Mutating an antibody Fv against a Holliday junction resolvase

The target is the Holliday junction resolvase of Lacticaseibacillus: MTQYAQRAFTGEPLEGPIDFRLKIYRPIQKAGSKALKAKKVSGEILPTVKPDLDNVYKAVSDALTGIVYVDDNQVTDLLVIKRYSDNPRVEVEIKGLE

The starting Fv, numbered sequentially along each chain: VH: QVQLVQSGAEVKKPGSSVKVSCKASGGSLLLSKFSWVRQAPGQGLEWMGWISRLLDYENYAQKFQGRVIITADESSNTAYMELNSLKSEDTAVYYCAKSPLPIYVGGKPNDPLLGDIWGQGTMVTVSS VL: DIVLTQTPLSLPVSLGDQASISCRSSQSLLDDDDYTSLHWYLQKPGQSPKLLIYKVSNRASGVPDRFSGSGSGTDFTLKISRVEAEDLGVYFCSQDYNYTPYTFGAGTKLELK

All structures and binding outcomes here are computer predictions, not measurements.

The first mutant, heavy p.Tyr57Arg and p.Val105Phe with light p.Tyr35Val and p.Tyr99Leu, greatly weakens the predicted association relative to the starting design, which remains the incumbent. Originally, heavy Tyr57 rests on target Pro27 and heavy Val105 on target Val68, while the two light tyrosines make little or no contact. The mutant cannot be placed reliably, so its contacts offer no explanation.

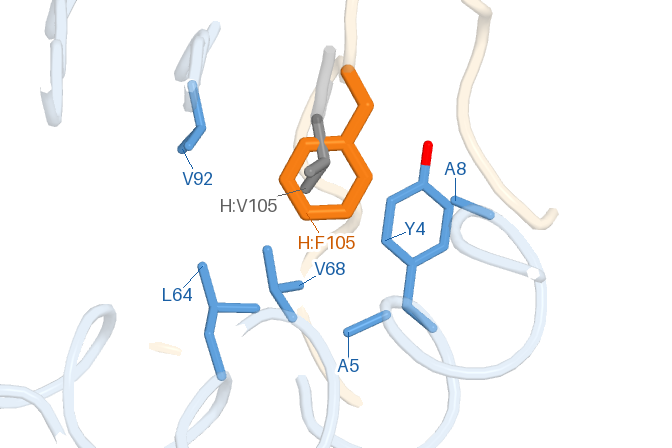
Heavy p.Val105Phe near target Leu64, Val68 and Val92, with the old side chain gray, the new one orange and target residues blue. Here and below, any dashes link polar atoms that lie close in one sampled model; only those that persist from model to model count as bonds in the text.

The predicted effect of heavy p.Leu55Phe, p.Leu101Pro and p.Asn110Ile with light p.Ala60Tyr is strongly positive, and this becomes the incumbent. Where heavy Leu55 meets target Pro27 and Pro88, the phenylalanine spreads across target Tyr25, Arg26, Pro27 and Pro51. Heavy Ile110 replaces an unengaged asparagine and lies against target Met1 and Ala5. The other two new residues make little or no contact. Added hydrophobic packing is a plausible cause, although the pose also shifts.

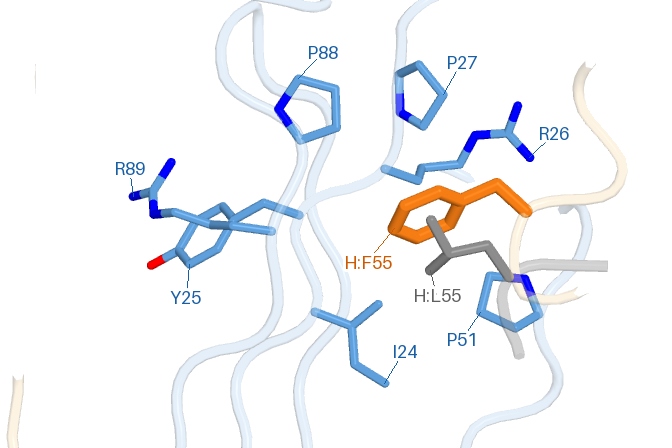
Heavy p.Leu55Phe beside target Tyr25, Arg26, Pro27 and Pro51.

With heavy p.Phe55Leu, p.Ile103Arg, p.Ile110Leu and p.Pro112Thr, the modelled interface is far worse than the incumbent's. No dependable pose emerges. Besides removing the new ring, the mutations alter three nonpolar heavy residues that together cover target Met1, Tyr4 and Ala5, a patch where arginine's charge may be unwelcome.

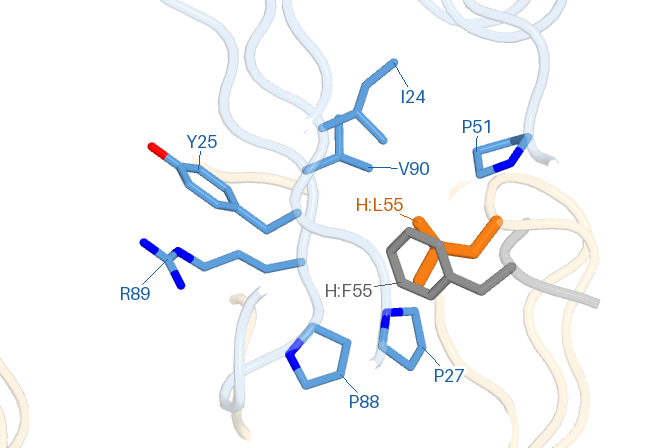
Heavy p.Phe55Leu near target Tyr25, Pro27 and Pro51.

Heavy p.Leu30Phe, p.Tyr57Gly, p.Tyr104Leu and p.Ile110Val give a large loss of predicted affinity. Heavy Phe30 covers more of its target helix, but heavy Gly57 gives up target Pro27, Lys30 and a hydrogen bond to the Ile28 backbone. Heavy Leu104 keeps its backbone bonds while losing target Arg89, and heavy Val110 trades target Met1 and Ala5 for Tyr4. The three smaller side chains probably cost more than the larger one returns.

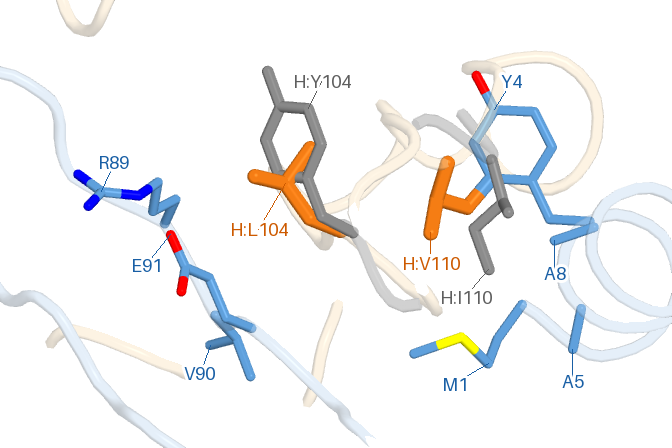
Heavy p.Tyr104Leu and p.Ile110Val with target Met1, Tyr4, Arg89 and Glu91.

In predicted binding, heavy p.Phe55Tyr and p.Ile103Leu with light p.Ser37Met and p.Pro101Ser are a step backward. Heavy Tyr55 keeps the ring contacts and adds a hydrogen bond to the target Tyr25 backbone. However, heavy residue 103 moves from target Met1 to Val90, and its CDR-H3 neighbours lose contacts with target Tyr4, Ala5 and Val92. Neither light position engages the target, so I suspect the loosened loop.

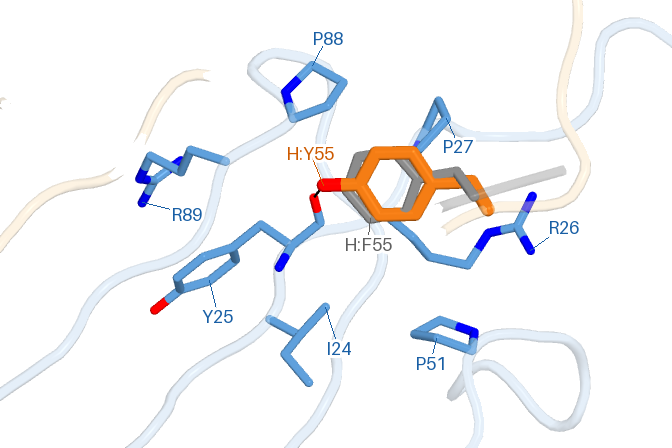
Heavy p.Phe55Tyr beside target Tyr25, Pro27 and Pro88.

Relative to the incumbent, heavy p.Phe55Trp, p.Tyr57Glu, p.Ile103Ala and p.Asp111Ser weaken the computed association. Heavy Trp55 additionally reaches target Ile24 and Pro88. Heavy Glu57 forms a salt bridge with target Arg26 but forfeits the tyrosine's packing and hydrogen bond, heavy Ala103 only grazes target Met1 and Val90, and heavy Ser111 has no lasting contact. The new interactions apparently fail to repay the lost ones.

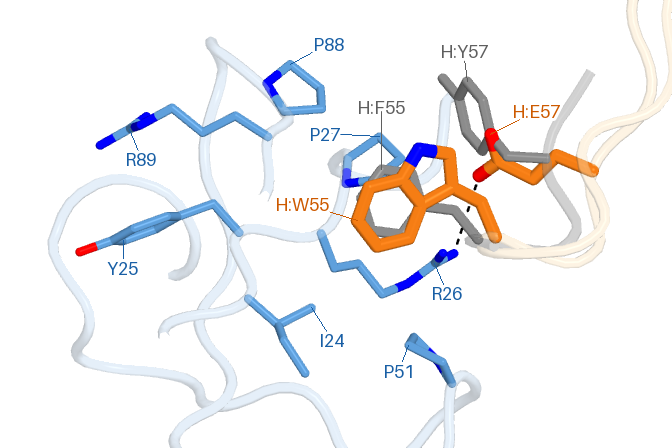
Heavy p.Phe55Trp and p.Tyr57Glu near target Ile24, Arg26 and Pro27.

The expected effect of heavy p.Asp56Leu and p.Tyr104Glu on binding is strongly negative. Heavy position 56 has little contact to lose. Heavy Glu104 retains the backbone pairing with target Val90 and Val92, but replaces a ring lying over target Arg89 and Glu91 with a negative charge near that glutamate. Lost packing and repulsion probably both contribute.

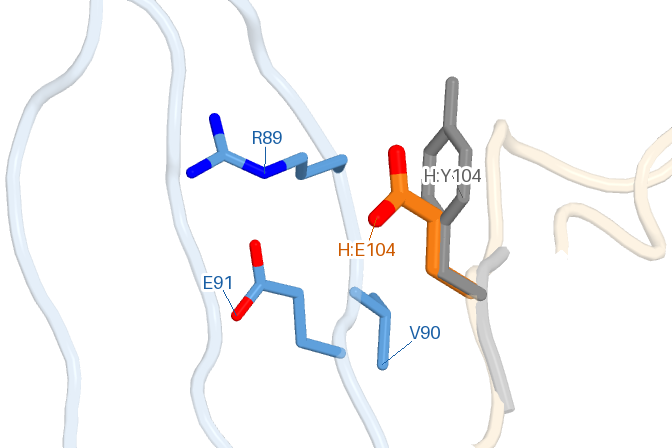
Heavy p.Tyr104Glu opposite target Arg89, Val90 and Glu91.

With heavy p.Gly106Asn and light p.Asp33Phe, the modelled interface is better, and both are carried forward. Heavy Asn106 preserves the glycine's backbone bond to target Val92 and adds a hydrogen bond to the Ile94 backbone further along that strand. Light residue 33 exchanges a hydrogen bond to target Asn87 for packing against target Arg89 and Glu91. Either could supply the gain.

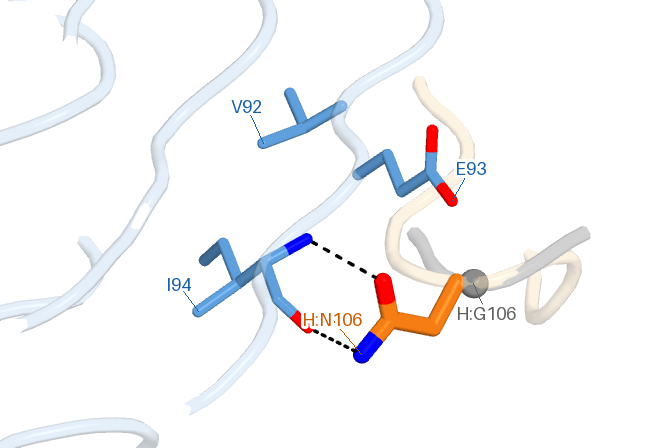
Heavy p.Gly106Asn alongside target Val92, Glu93 and Ile94.

Heavy p.Asp111Thr and p.Leu113Thr bring a gain in predicted affinity and join the incumbent. Neither position holds the target before or after, so the effect is presumably indirect, perhaps through loop shape. Heavy Tyr57 and Lys108 gain hydrogen bonds to the backbones of target Ile28 and Ala8, respectively. Target Arg7 gains one with the light Arg59 backbone while losing contact with light Tyr60.

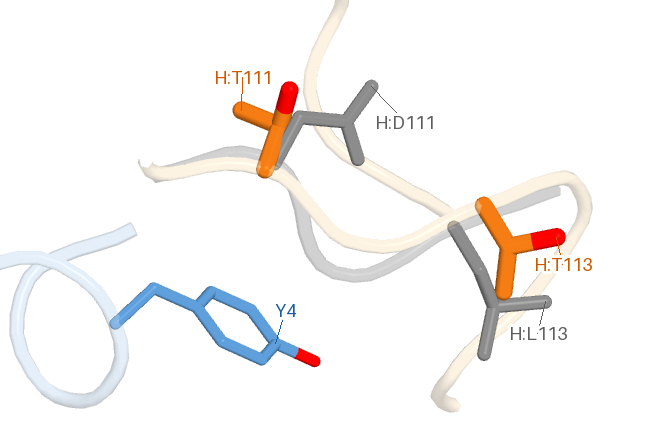
Heavy p.Asp111Thr and p.Leu113Thr with target Tyr4.

In predicted binding, light p.Tyr54Leu and p.Arg59Gln are roughly neither gain nor loss, and the incumbent stays. The hydrogen bonds to target Arg7 and Ile28 disappear, while light Tyr60 returns to target Arg7 and heavy Ile110 reaches target Ala8. These exchanges may simply cancel.

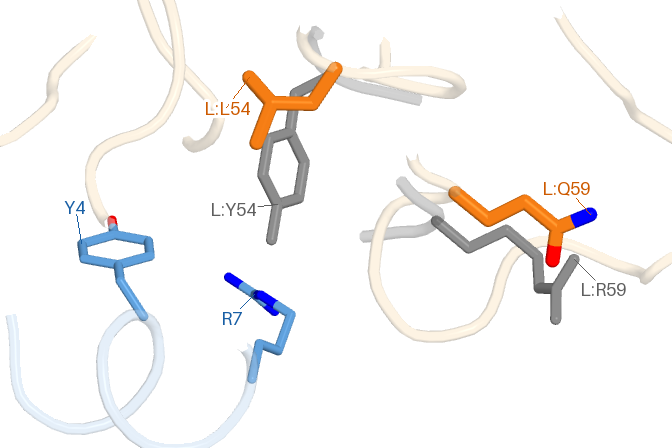
Light p.Tyr54Leu and p.Arg59Gln near target Tyr4 and Arg7.

Against the incumbent, heavy p.Asn106Ser and p.Ile110Tyr weaken the predicted association. The shorter serine keeps the backbone bond to target Val92 but misses target Ile94. The tyrosine holds target Tyr4 and reaches Ala8, yet leaves target Met1 and Ala5, suggesting that a ring fits this helix face less well than isoleucine.

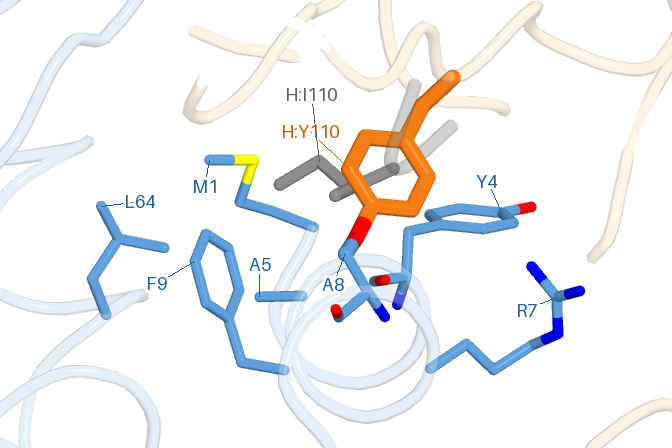
Heavy p.Ile110Tyr against target Met1, Tyr4, Ala5 and Ala8.

The computed effect of heavy p.Leu54Tyr and p.Glu58Gly is strongly negative. Heavy Tyr54 keeps target Pro51 but leaves the hydrophobic Val56 for target Lys50 and a bond to the Asp52 backbone. Heavy Gly58 retains its backbone bond to target Lys30 but cannot make the glutamate's salt bridge. Either loss could matter.

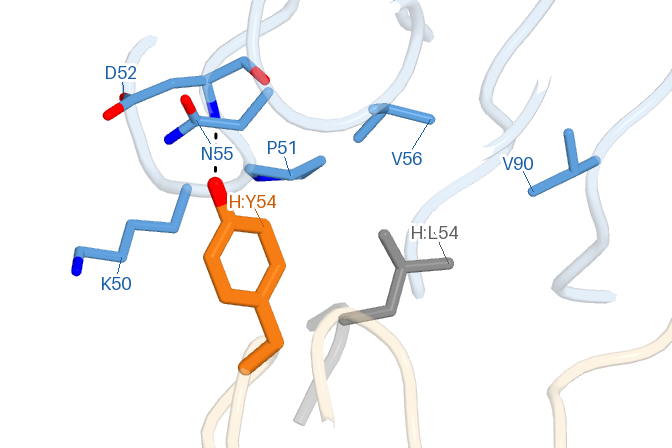
Heavy p.Leu54Tyr among target Lys50, Pro51, Asp52 and Val56.

With heavy p.Leu31Ala and light p.Ser61Asn, the modelled interface is far worse. Heavy Leu31 sits against target Ala59, whereas alanine makes no lasting contact, and neighbouring heavy Leu30 also releases target Asn55 and Val56. Light residue 61 is marginal either way, so the missing leucine is the likelier cause.

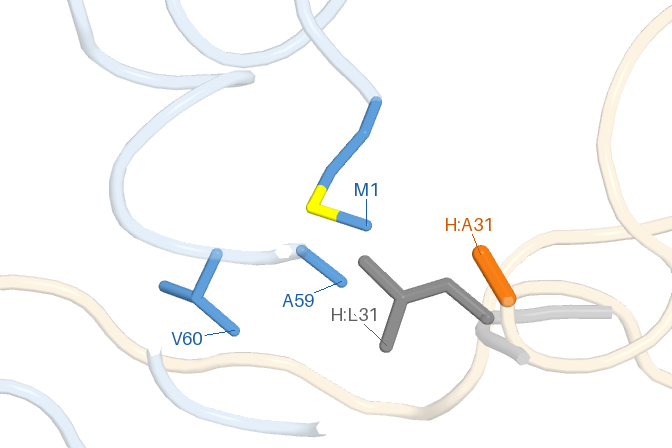
Heavy p.Leu31Ala near target Met1, Ala59 and Val60.

Heavy p.Lys108Arg and p.Ile110His produce a large drop in predicted affinity. Although it conserves charge, the arginine loses the lysine's bond to the target Ala8 backbone and its contact with target Phe9. The histidine meets only target Ala8, abandoning Met1, Tyr4 and Ala5. Heavy Ile103 and Val105 also lose packing against the target strand, suggesting a wider disturbance of CDR-H3.

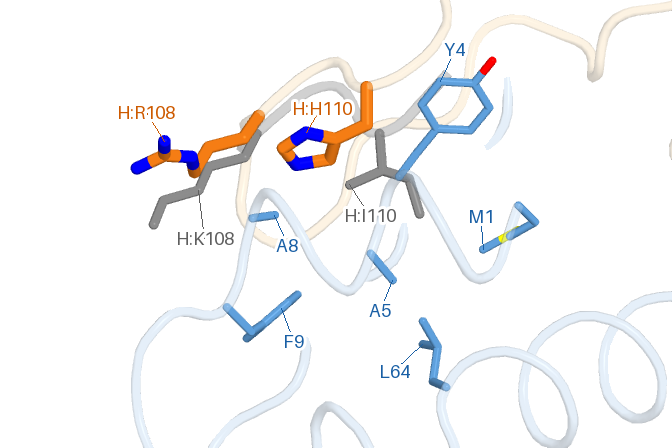
Heavy p.Lys108Arg and p.Ile110His with target Met1, Tyr4, Ala8 and Phe9.

In predicted binding, heavy p.Leu31Lys and p.Pro102Leu are a long step backward. Heavy Leu102 adds a backbone bond to target Val92, but the pose shifts. Heavy Lys31 loses target Ala59, heavy Leu30 leaves the same helix, and heavy Leu54 leaves target Pro51. A charge at heavy position 31 seems poorly suited to its nonpolar surroundings.

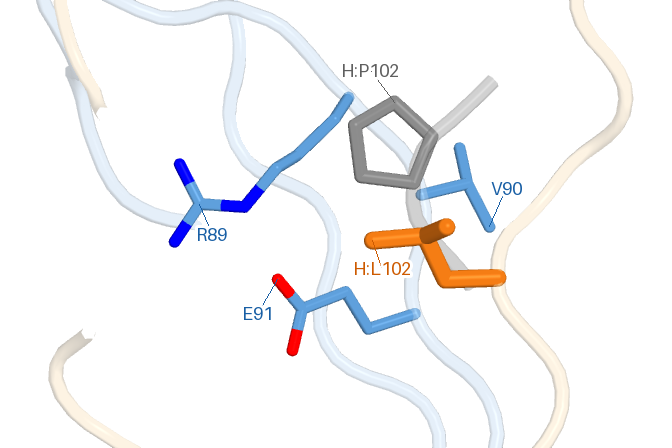
Heavy p.Pro102Leu beside target Arg89, Val90 and Glu91, with the old binder laid onto the new pose.

Relative to the incumbent, heavy p.Leu31Phe and p.Pro100Asp strengthen the predicted association and are kept. Where leucine touches only target Ala59, heavy Phe31 also reaches target Met1, Val56 and Val60, plausibly filling a hydrophobic recess. Heavy Asp100 replaces a glancing proline contact, lying against target Met1 and hydrogen bonding to its backbone. Both may contribute.

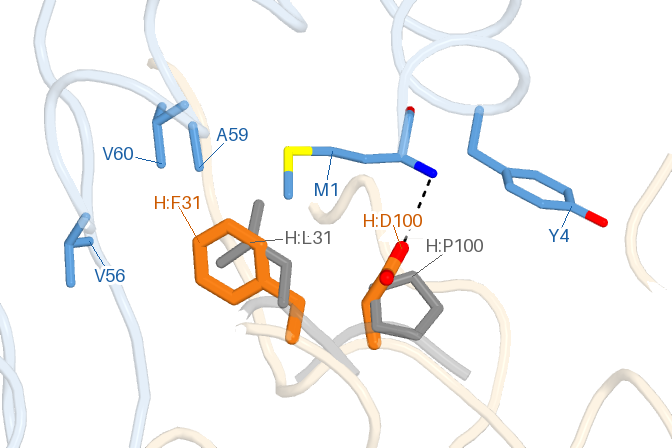
Heavy p.Leu31Phe and p.Pro100Asp with target Met1, Val56, Ala59 and Val60.

This mutant is the best overall, confidently modelled and predicted to bind far better than the start. It carries heavy p.Leu31Phe, p.Leu55Phe, p.Pro100Asp, p.Leu101Pro, p.Gly106Asn, p.Asn110Ile, p.Asp111Thr and p.Leu113Thr, with light p.Asp33Phe and p.Ala60Tyr.

Its sequence: VH: QVQLVQSGAEVKKPGSSVKVSCKASGGSLLFSKFSWVRQAPGQGLEWMGWISRLFDYENYAQKFQGRVIITADESSNTAYMELNSLKSEDTAVYYCAKSDPPIYVNGKPITPTLGDIWGQGTMVTVSS VL: DIVLTQTPLSLPVSLGDQASISCRSSQSLLDDFDYTSLHWYLQKPGQSPKLLIYKVSNRYSGVPDRFSGSGSGTDFTLKISRVEAEDLGVYFCSQDYNYTPYTFGAGTKLELK

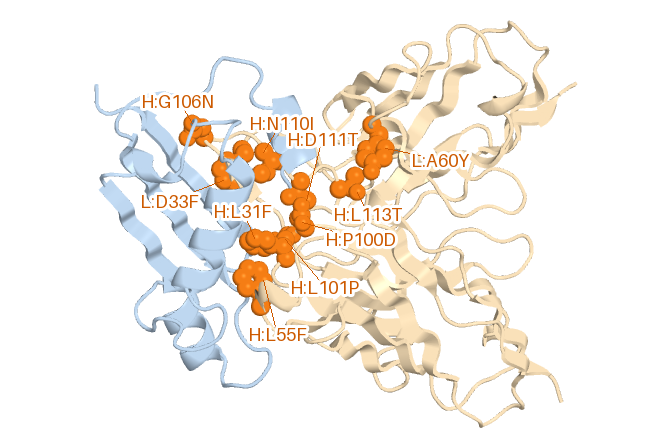
The final complex, with the target pale blue, the binder pale orange and side chains that differ from the start as orange spheres.

The predictions favor a binder whose heavy residues 102, 104 and 106 pair backbone to backbone with target Val90 and Val92. Side-chain preferences are inferences, since every mutation comes with others. Along that strand they point to tyrosine at heavy 104, asparagine at heavy 106 and phenylalanine at light 33. Around the target's first helix they favor isoleucines at heavy 103 and 110, with heavy Asp100 and Lys108 bonding to the backbone at either end.

Elsewhere the predictions favor phenylalanine at heavy 31 against target Val56, Ala59 and Val60, and another at heavy 55 against target Pro27 and Pro51, supported by heavy Leu54, Tyr57 and Glu58. They argue against small or charged residues at heavy 31 and 103, rings at heavy 110, an acid facing target Glu91, and extra contacts bought at the expense of existing packing.